Client: My target is a BrnT family toxin, possibly a single domain of it, with this sequence: MDVHQVFNGPMIINSDDREYYGENRWIGTGFLGNTIVVVVFTEKYKDTIRIISARKANKHERKEFEQELAYRLG

My starting binder is an antibody Fv with these heavy and light variable domains: VH: QVQLQQSGAELVKPGASVKISCKASGVTSDFSWINWVKQRPGKGLEWIGQISLSNGYTNYNGKFKGKATLTADKSSSTAYMQLSSLSSEDSAVYFCARGSGVGGFIGMDYWGQGTSVTVSS VL: DIQMTQTTSSLSASLGDRVTISCRASQDVRKFLNWYQQKPDGTVKLLIYYANKLESGVPSRFSGSGSGTDYSLTISNLEQEDIATYFCQQVRTVPYTFGGGTKLEIK

The two are predicted to dock like this:
């Protein structure tokens, strides 16, 4: 399953407070198929996203994502 | 370098439809999004919606659901917006603009030149 | 929808001045706030994203600040090329609404 597909759907993005070697680090939550995933990534030249990690959202993260997404769409 | 080239100006009758194209060149990312923005004189900017060039996923401003339809042709890196049931309120300049990888959180970093649509009675 | 308000619709300033353009959101936008420049010929360019991050190629005399509902764009050492209309845009929630714009003129 290609994790990059998460960037083609709705996402909730937050800044990670930590800098990563002079790059901004972001935490995104979004859909990968029917699964909600949490992706940590950096931007590079705005045309390149480097994924640091990806995992399934836990129950708390999924509820927060669903609530924020409903707020964003509602 | 990224460039967005839009199709030319349109003069159309009320009730008709128009389809505007936006061809992206120099794009190297599979997760680019094309946003569409309406600008009427004196009315500022309105965000219409966006479409992923990679898989055609869309987000719409609810105000434009039923008015605007966004499609894309991945092989030509071209996005399209069709405006239906045109009225004088649809007369405007329409921009396309690229949003990088995350649905616009980096902003719309490259803009097309705009396409003027004039709906004449 | 989140309403974006730029209360100053036009602004006159002198070359070399420091100007600040304000933008207020009707709801917290969590720094998901961009600034754009539209030149008189209609061309549009991203200046600032995520409230305070400078877009590549934009002169450092441009800066952004703010959080919550209150944001601003500051232009220091104003130059002739800065004649333009400036728009804020929130990107926290669909629809990604713009402010009404602030037209900057050099006197």
């Amino acid at each position: 399953m290609d994790v990059h597909q998460v960037f083609n759907g709705p996402m909730i993005i937050n800044s990670d407070d930590r800098e990563y070697y002079g790059e901004n680090r972001w935490i995104g939550t979004g859909f990968l198929g029917n699964t909600i995933v949490v992706v940590v990534f950096t931007e590079k030249y705005k045309d390149t996203i480097r994924i640091i990690s990806a995992r399934k959202a836990n129950k708390h993260e999924r509820k927060e994502f669903e609530q924020e997404l409903a707020y964003r769409l509602g | 370098q990224v460039q967005l080239q839009q199709s030319g100006a349109e003069l159309v009758k009320p009730g008709a439809s128009v389809k505007i194209s936006c061809k992206a060149s120099g794009v190297t990312s599979d997760f680019s999004w094309i946003n569409w923005v309406k600008q009427r004189p004196g009315k500022g900017l309105e965000w219409i919606g966006q479409i992923s060039l990679s898989n055609g996923y869309t987000n719409y401003n609810g105000k434009f659901k039923g008015k605007a339809t966004l499609t894309a042709d991945k092989s030509s890196s071209t996005a399209y917006m069709q405006l239906s049931s045109l009225s004088s309120e649809d007369s405007a300049v329409y921009f396309c603009a690229r949003g990088s990888g995350v649905g616009g959180f980096i902003g719309m970093d490259y803009w097309g030149q705009g396409t003027s649509v004039t709906v004449s009675s | 929808d989140i309403q974006m308000t730029q209360t100053t619709s036009s602004l006159s300033a002198s070359l070399g001045d420091r100007v600040t353009i304000s933008c207020r959101a009707s709801q917290d936008v969590r720094k998901f706030l961009n600034w754009y420049q539209q030149k008189p010929d209609g061309t549009v360019k991203l200046l600032i994203y995520y409230a305070n991050k400078l877009e590549s190629g934009v002169p450092s005399r441009f800066s952004g600040s703010g959080s919550g509902t209150d944001y601003s764009l500051t232009i220091s050492n104003l130059e002739q090329e800065d004649i333009a209309t400036y728009f804020c845009q929130q990107v926290r929630t669909v629809p990604y609404t713009f402010g009404g714009g602030t037209k900057l003129e050099i006197k």

What is the site like?

Consultant: The target offers hydrophobic side chains at Phe7, Ile13, Trp26, Phe41 and Ile49, acidic ones at Glu43 and Asp47, a loop through Gly9 and Pro10, and a helix bearing Glu68, Tyr71 and Arg72. Numbering runs sequentially along each chain and follows no antibody scheme. The structures are computed, so every effect on binding is a prediction, not a measurement.

Client: Is predicted binding impaired by light-chain Q27E?

Consultant: No, it's expected to be preserved, and the starting sequence remains the working design. Gln27 in CDR-L1 hydrogen-bonds to the target's Tyr71, and glutamate does the same. Both have similar reach and can accept a hydrogen bond, so the added charge seems to matter little.

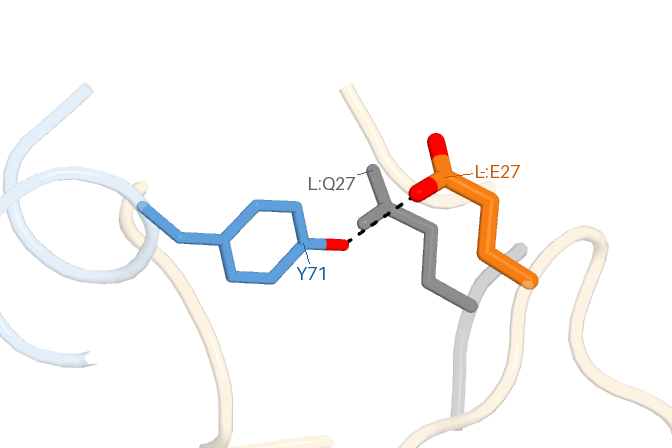
Light-chain Q27E beside target Tyr71, with the old side chain in gray, the new one in orange and the target's residues in blue. Throughout, dashed lines are the polar contacts of just the one model drawn; some don't hold up in repeat predictions, and the text doesn't count them.

Client: Is the heavy-chain I106F variant predicted to be a stronger binder than the working design?

Consultant: Yes, it's modelled as stronger, and it becomes the working design. Ile106 in CDR-H3 has no lasting contact with the target, whereas phenylalanine lies against target Ile13, Trp26, Phe41 and Glu43. The larger, flat ring probably reaches a partly aromatic surface that isoleucine falls short of. Elsewhere, light-chain Tyr96 comes against target Arg72, while light-chain Thr93 loses its hydrogen bond to that residue's backbone.

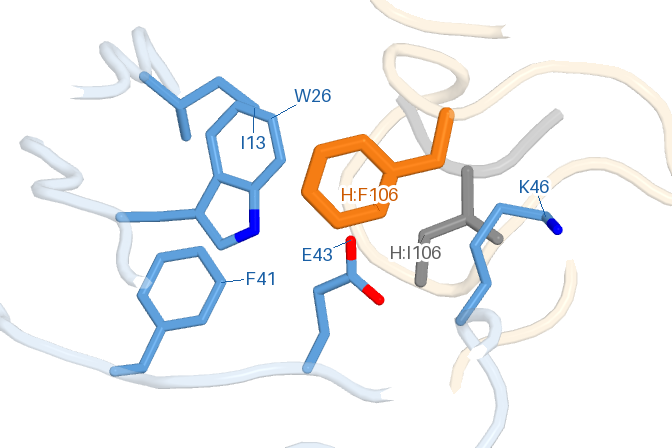
Heavy-chain I106F with target Ile13, Trp26, Phe41, Glu43 and Lys46.

Client: Is modelled binding preserved in the light-chain T93S variant?

Consultant: Yes, it's predicted to be essentially preserved, so the working design keeps threonine. Thr93 in CDR-L3 rests against target Tyr71 and Arg72. Serine gives up Arg72 but stays on Tyr71 and hydrogen-bonds to its backbone, which looks like an even trade.

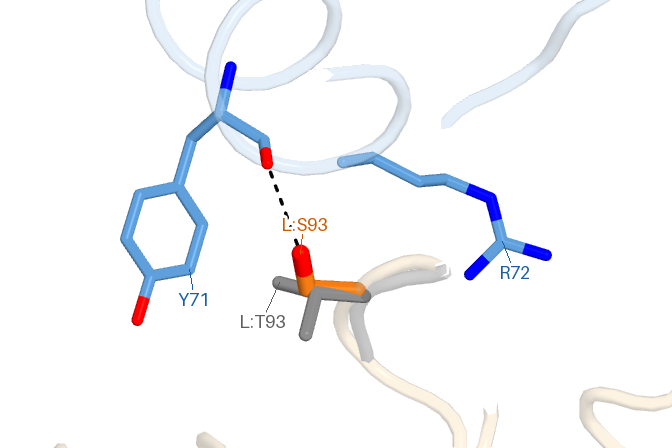
Light-chain T93S with target Tyr71 and Arg72.

Client: Does light-chain R30H impair predicted binding?

Consultant: Yes, computed binding is impaired, and arginine stays. Arg30 in CDR-L1 hydrogen-bonds to target Asn14 and forms a salt bridge with Glu68. Histidine, shorter and mostly uncharged, keeps no steady hold on the target. Other contacts come and go across the interface, but apparently they don't make up the loss.

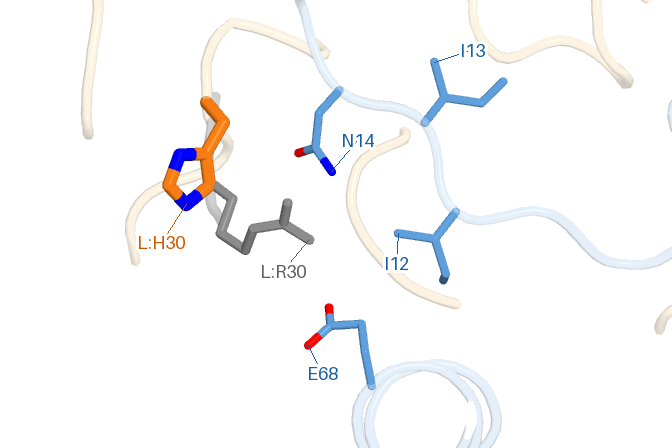
Light-chain R30H with target Ile12, Ile13, Asn14 and Glu68.

Client: Is the light-chain Y49F variant expected to bind more strongly than the working design?

Consultant: No, it's predicted to be weaker and is set aside. Although Tyr49 is a framework residue, it touches target Glu43 and hydrogen-bonds to it. Phenylalanine lacks the hydroxyl and contacts target Trp26 instead, which suggests that the polar tip is useful beside this acidic residue.

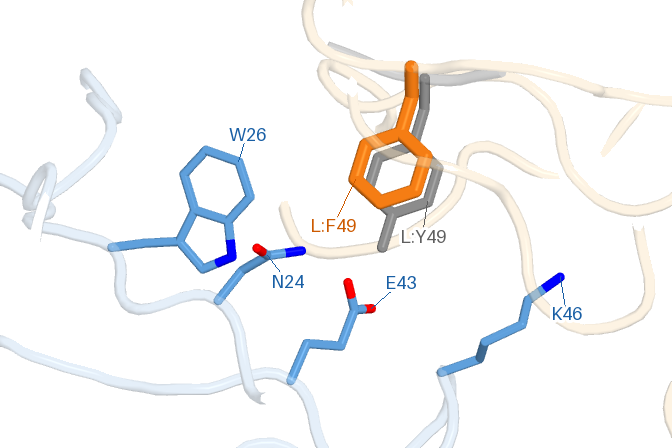
Light-chain Y49F with target Asn24, Trp26, Glu43 and Lys46.

Client: Is predicted binding preserved with light-chain Y50R?

Consultant: No, it's sharply reduced in the model, so tyrosine stays. Tyr50 in CDR-L2 lies against target Ser15 and Trp26. The arginine variant can't be placed on the target reliably, so its contacts are unknown. A flexible, charged side chain may be a poor replacement for a ring against tryptophan.

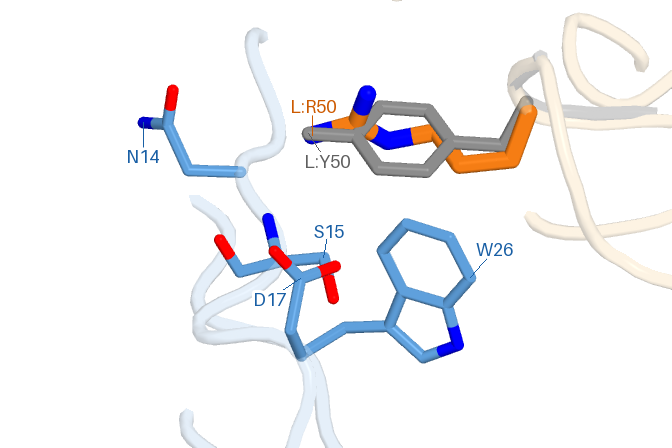
Light-chain Y50R, overlaid on the earlier design's pose, with target Asn14, Ser15, Asp17 and Trp26.

Client: Is computed binding impaired by light-chain T93R?

Consultant: Not at all; it's predicted to be enhanced, and T93R joins heavy-chain I106F in the working design. Where threonine touches target Tyr71 and Arg72, arginine lies along Tyr71 and Glu68 and forms a salt bridge with the latter. Its length and charge plausibly suit that helix. Heavy-chain Asn59 and Lys65 also gain hydrogen bonds to target Arg72, while light-chain Gln27 and Tyr49 lose theirs to the target, so the effect may not be purely local.

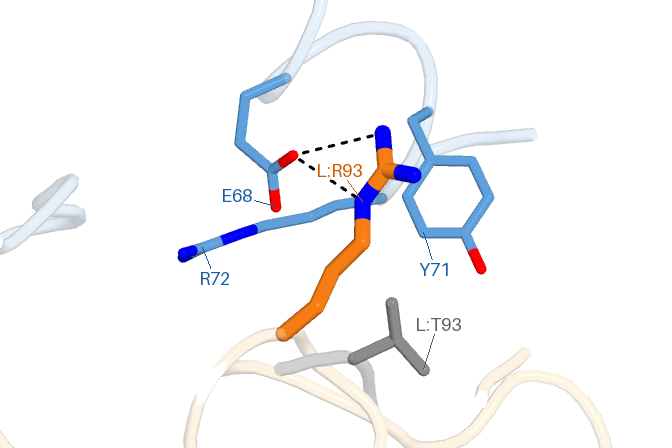
Light-chain T93R with target Glu68, Tyr71 and Arg72.

Client: Does heavy-chain Y57L together with light-chain R93M give a stronger predicted binder?

Consultant: No, the prediction is weaker, and neither substitution is kept. Heavy-chain Tyr57 in CDR-H2 covers target Gly9 and Pro10, while leucine only grazes Asn8 and Gly9. Light-chain Met93 touches target Tyr71 and Arg72 but can't make arginine's salt bridge to Glu68. The binder also shifts on the target, and either substitution could be responsible.

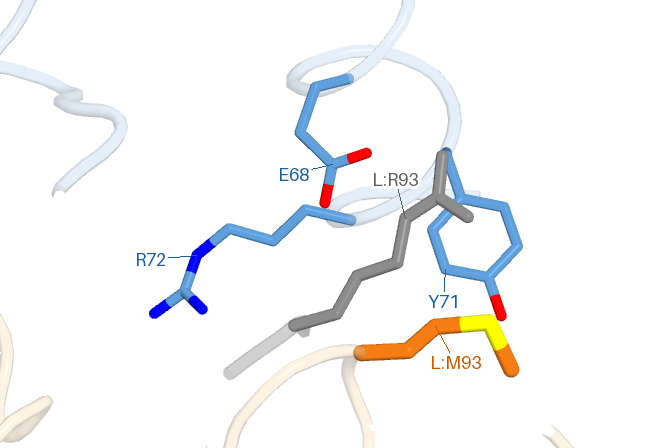
Light-chain R93M with target Glu68, Tyr71 and Arg72.

Client: Is modelled binding preserved in the heavy-chain G103M variant?

Consultant: No, it's predicted to be reduced, so glycine stays. Gly103 in CDR-H3 has no stable target contact here, and methionine adds packing against target Pro10 and Met11. However, heavy-chain Trp33 leaves target Gly9, and heavy-chain Asn59 loses its hydrogen bond to target Arg72. The added bulk may disturb the surrounding fit more than it helps.

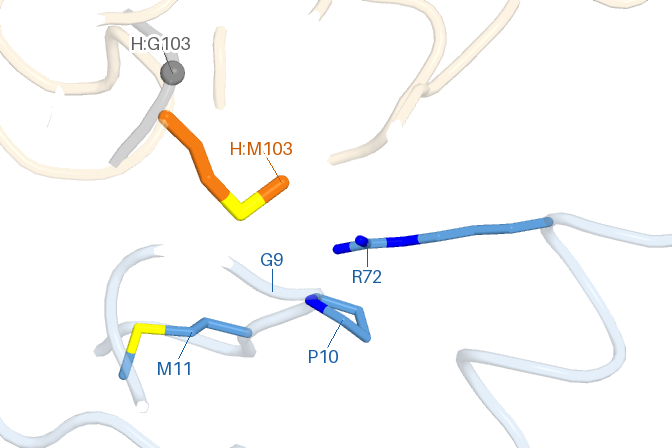
Heavy-chain G103M with target Gly9, Pro10, Met11 and Arg72.

Client: Is predicted binding impaired by heavy-chain G104S plus light-chain R93G?

Consultant: Yes, it's modelled as impaired, and the working design is unchanged. Neither glycine nor serine at heavy-chain position 104 engages the target steadily. Light-chain Gly93 merely brushes target Arg72, giving up arginine's contacts with Glu68 and Tyr71, and the binder moves. That loss is a plausible cause, but serine might also alter the shape of CDR-H3.

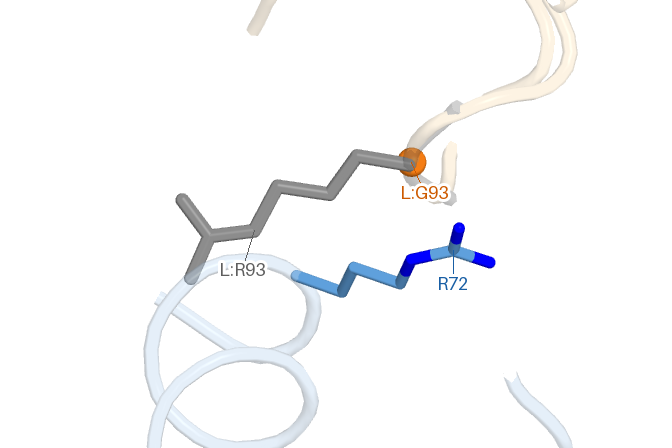
Light-chain R93G with target Arg72, the old binder overlaid on the new pose.

Client: Is the heavy-chain R98P variant a stronger predicted binder than the working design?

Consultant: No, it's expected to be far weaker, and it's dropped. Arg98 at the base of CDR-H3 forms a salt bridge with target Asp47, whereas proline makes no persistent contact. The binder shifts, and heavy-chain Trp33 and Tyr57 lose contacts around target Phe7 and Gly9. Besides removing the charge, proline may distort the backbone leading into the loop.

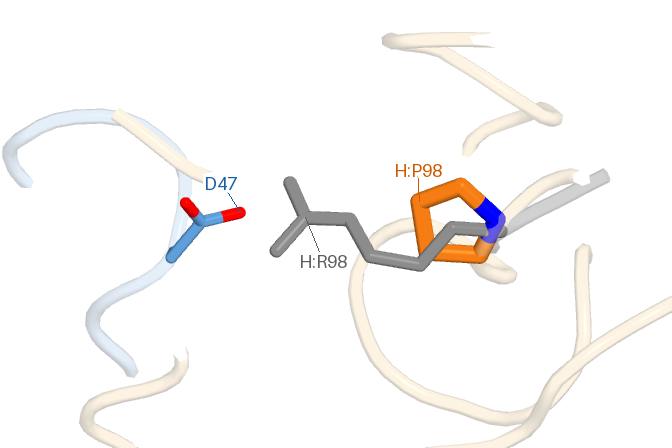
Heavy-chain R98P with target Asp47.

Client: Is computed binding preserved when heavy-chain F106M is combined with light-chain R93V?

Consultant: No, predicted binding is reduced, so neither is carried forward. Heavy-chain Met106 touches target Trp26 and Glu43, just as phenylalanine does in the working design. Light-chain Val93 sits against target Tyr71 and Arg72, without the salt bridge to Glu68. The contacts point toward position 93, but a cost from losing the aromatic ring can't be excluded.

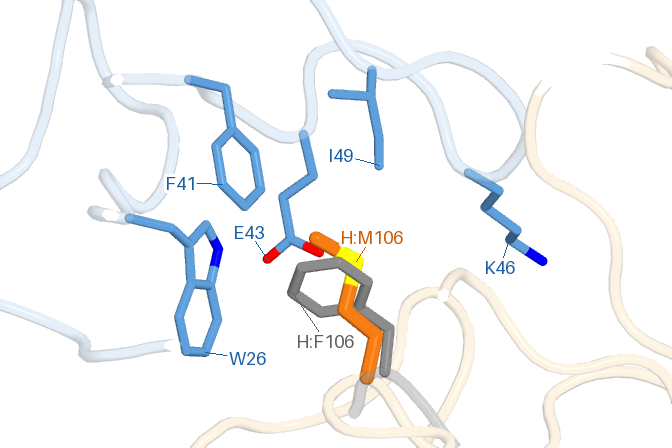
Heavy-chain F106M with target Trp26, Phe41, Glu43, Lys46 and Ile49.

Client: Does light-chain R93L alone impair predicted binding?

Consultant: Yes, modelled binding is severely impaired, and arginine stays. Leucine contacts target Tyr71 and Arg72 but loses Glu68, and heavy-chain Asn59 and Lys65 lose their hydrogen bonds to target Arg72. Hydrophobic packing alone seems unable to replace arginine here. Light-chain Arg92 does pick up a salt bridge to target Glu68, so the contacts don't fully explain the size of the drop.

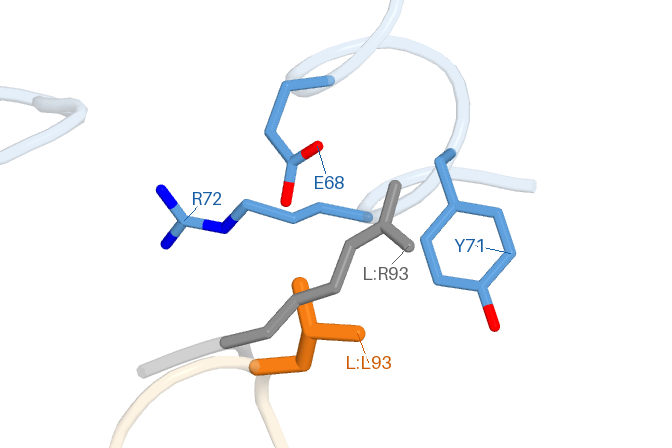
Light-chain R93L with target Glu68, Tyr71 and Arg72.

Client: Is the variant with heavy-chain F31Y and S52A predicted to bind more strongly?

Consultant: Yes, it's computed to be stronger, and both substitutions enter the working design. Phe31 in CDR-H1 lies against target His4 and Phe7. Tyrosine keeps those contacts, adds packing against target Ile49 and hydrogen-bonds to its backbone. Position 52 in CDR-H2 only skims target Asn8, as either serine or alanine. Light-chain Tyr49 also regains its hydrogen bond to target Glu43. The new hydroxyl is an appealing explanation, but neither substitution appears alone, so the credit belongs to the pair.

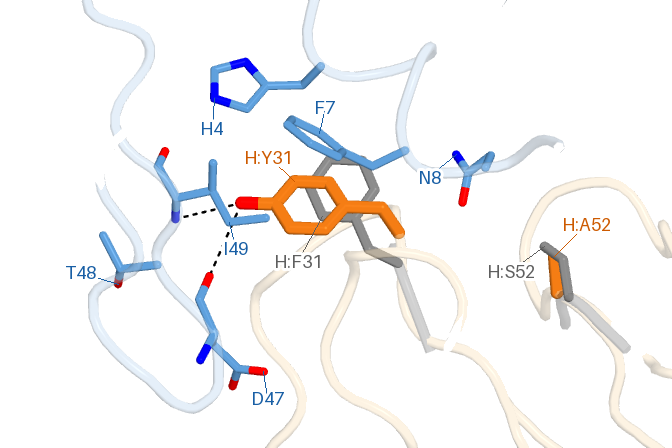
Heavy-chain F31Y and S52A with target His4, Phe7, Asn8, Asp47, Thr48 and Ile49.

Client: Is predicted binding preserved with heavy-chain Y57L and G103S?

Consultant: No, it's expected to be reduced, and the working design stands. Tyr57 rests on target Pro10, while leucine scarcely reaches Asn8. Gly103 now makes a backbone hydrogen bond to target Arg72, which serine retains. Heavy-chain Tyr31 and Trp33 lose their hydrogen bonds to the target backbone. Both variants containing Y57L fare worse, which suggests the ring matters, though neither isolates it.

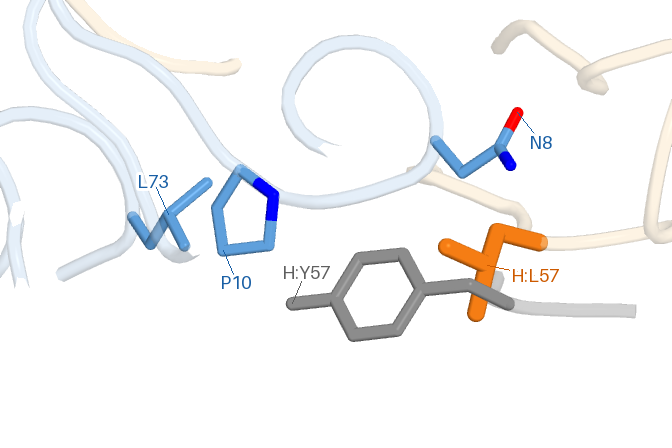
Heavy-chain Y57L with target Asn8, Pro10 and Leu73.

Client: Where does that leave the design?

Consultant: The best design overall carries heavy-chain F31Y, S52A and I106F with light-chain T93R. It's predicted to bind far better than the starting design, with moderate confidence in the modelled interface.

Its sequence is: VH: QVQLQQSGAELVKPGASVKISCKASGVTSDYSWINWVKQRPGKGLEWIGQIALSNGYTNYNGKFKGKATLTADKSSSTAYMQLSSLSSEDSAVYFCARGSGVGGFFGMDYWGQGTSVTVSS VL: DIQMTQTTSSLSASLGDRVTISCRASQDVRKFLNWYQQKPDGTVKLLIYYANKLESGVPSRFSGSGSGTDYSLTISNLEQEDIATYFCQQVRRVPYTFGGGTKLEIK

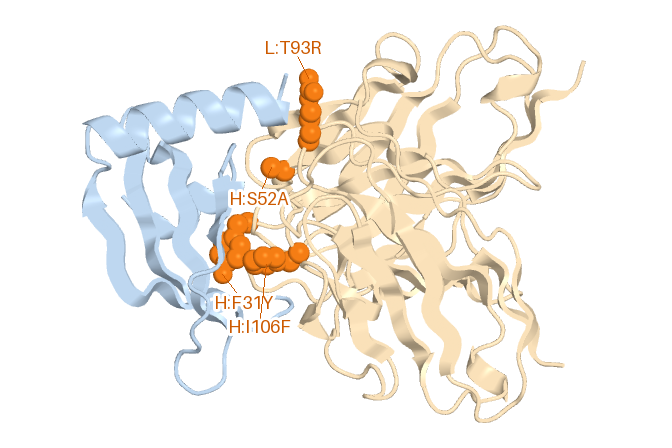
The whole final complex, with the target in pale blue, the binder in pale orange and the side chains that differ from the start as orange spheres.

Client: What does this target want from a binder?

Consultant: The predictions favor aromatic side chains against its hydrophobic surface. Heavy-chain Phe106 meets target Trp26 and Phe41, light-chain Tyr50 also covers Trp26, and heavy-chain Tyr57 sits on target Pro10. Heavy-chain Val102 and Phe105 and light-chain Phe32 gather around target Ile13, though no variant tests them. Tyrosine appears useful where a polar partner is within reach: light-chain Tyr49 finds target Glu43, and heavy-chain Tyr31, favored together with Ala52, finds the backbone of target Ile49.

They also favor arginine near the target's acidic residues, at heavy-chain position 98 for Asp47 and at light-chain positions 30 and 93 by the Glu68 helix. In the final model, light-chain Arg30 and Arg92 hold the salt bridges to Glu68, while Arg93 lies against target Tyr71 and Arg72 and hydrogen-bonds to the Tyr71 backbone, so its value probably goes beyond a particular charge pair.

The predictions argue against replacing the tested arginines with shorter or uncharged residues, putting arginine at light-chain position 50, removing the hydroxyl of light-chain Tyr49, or adding methionine's bulk at heavy-chain Gly103.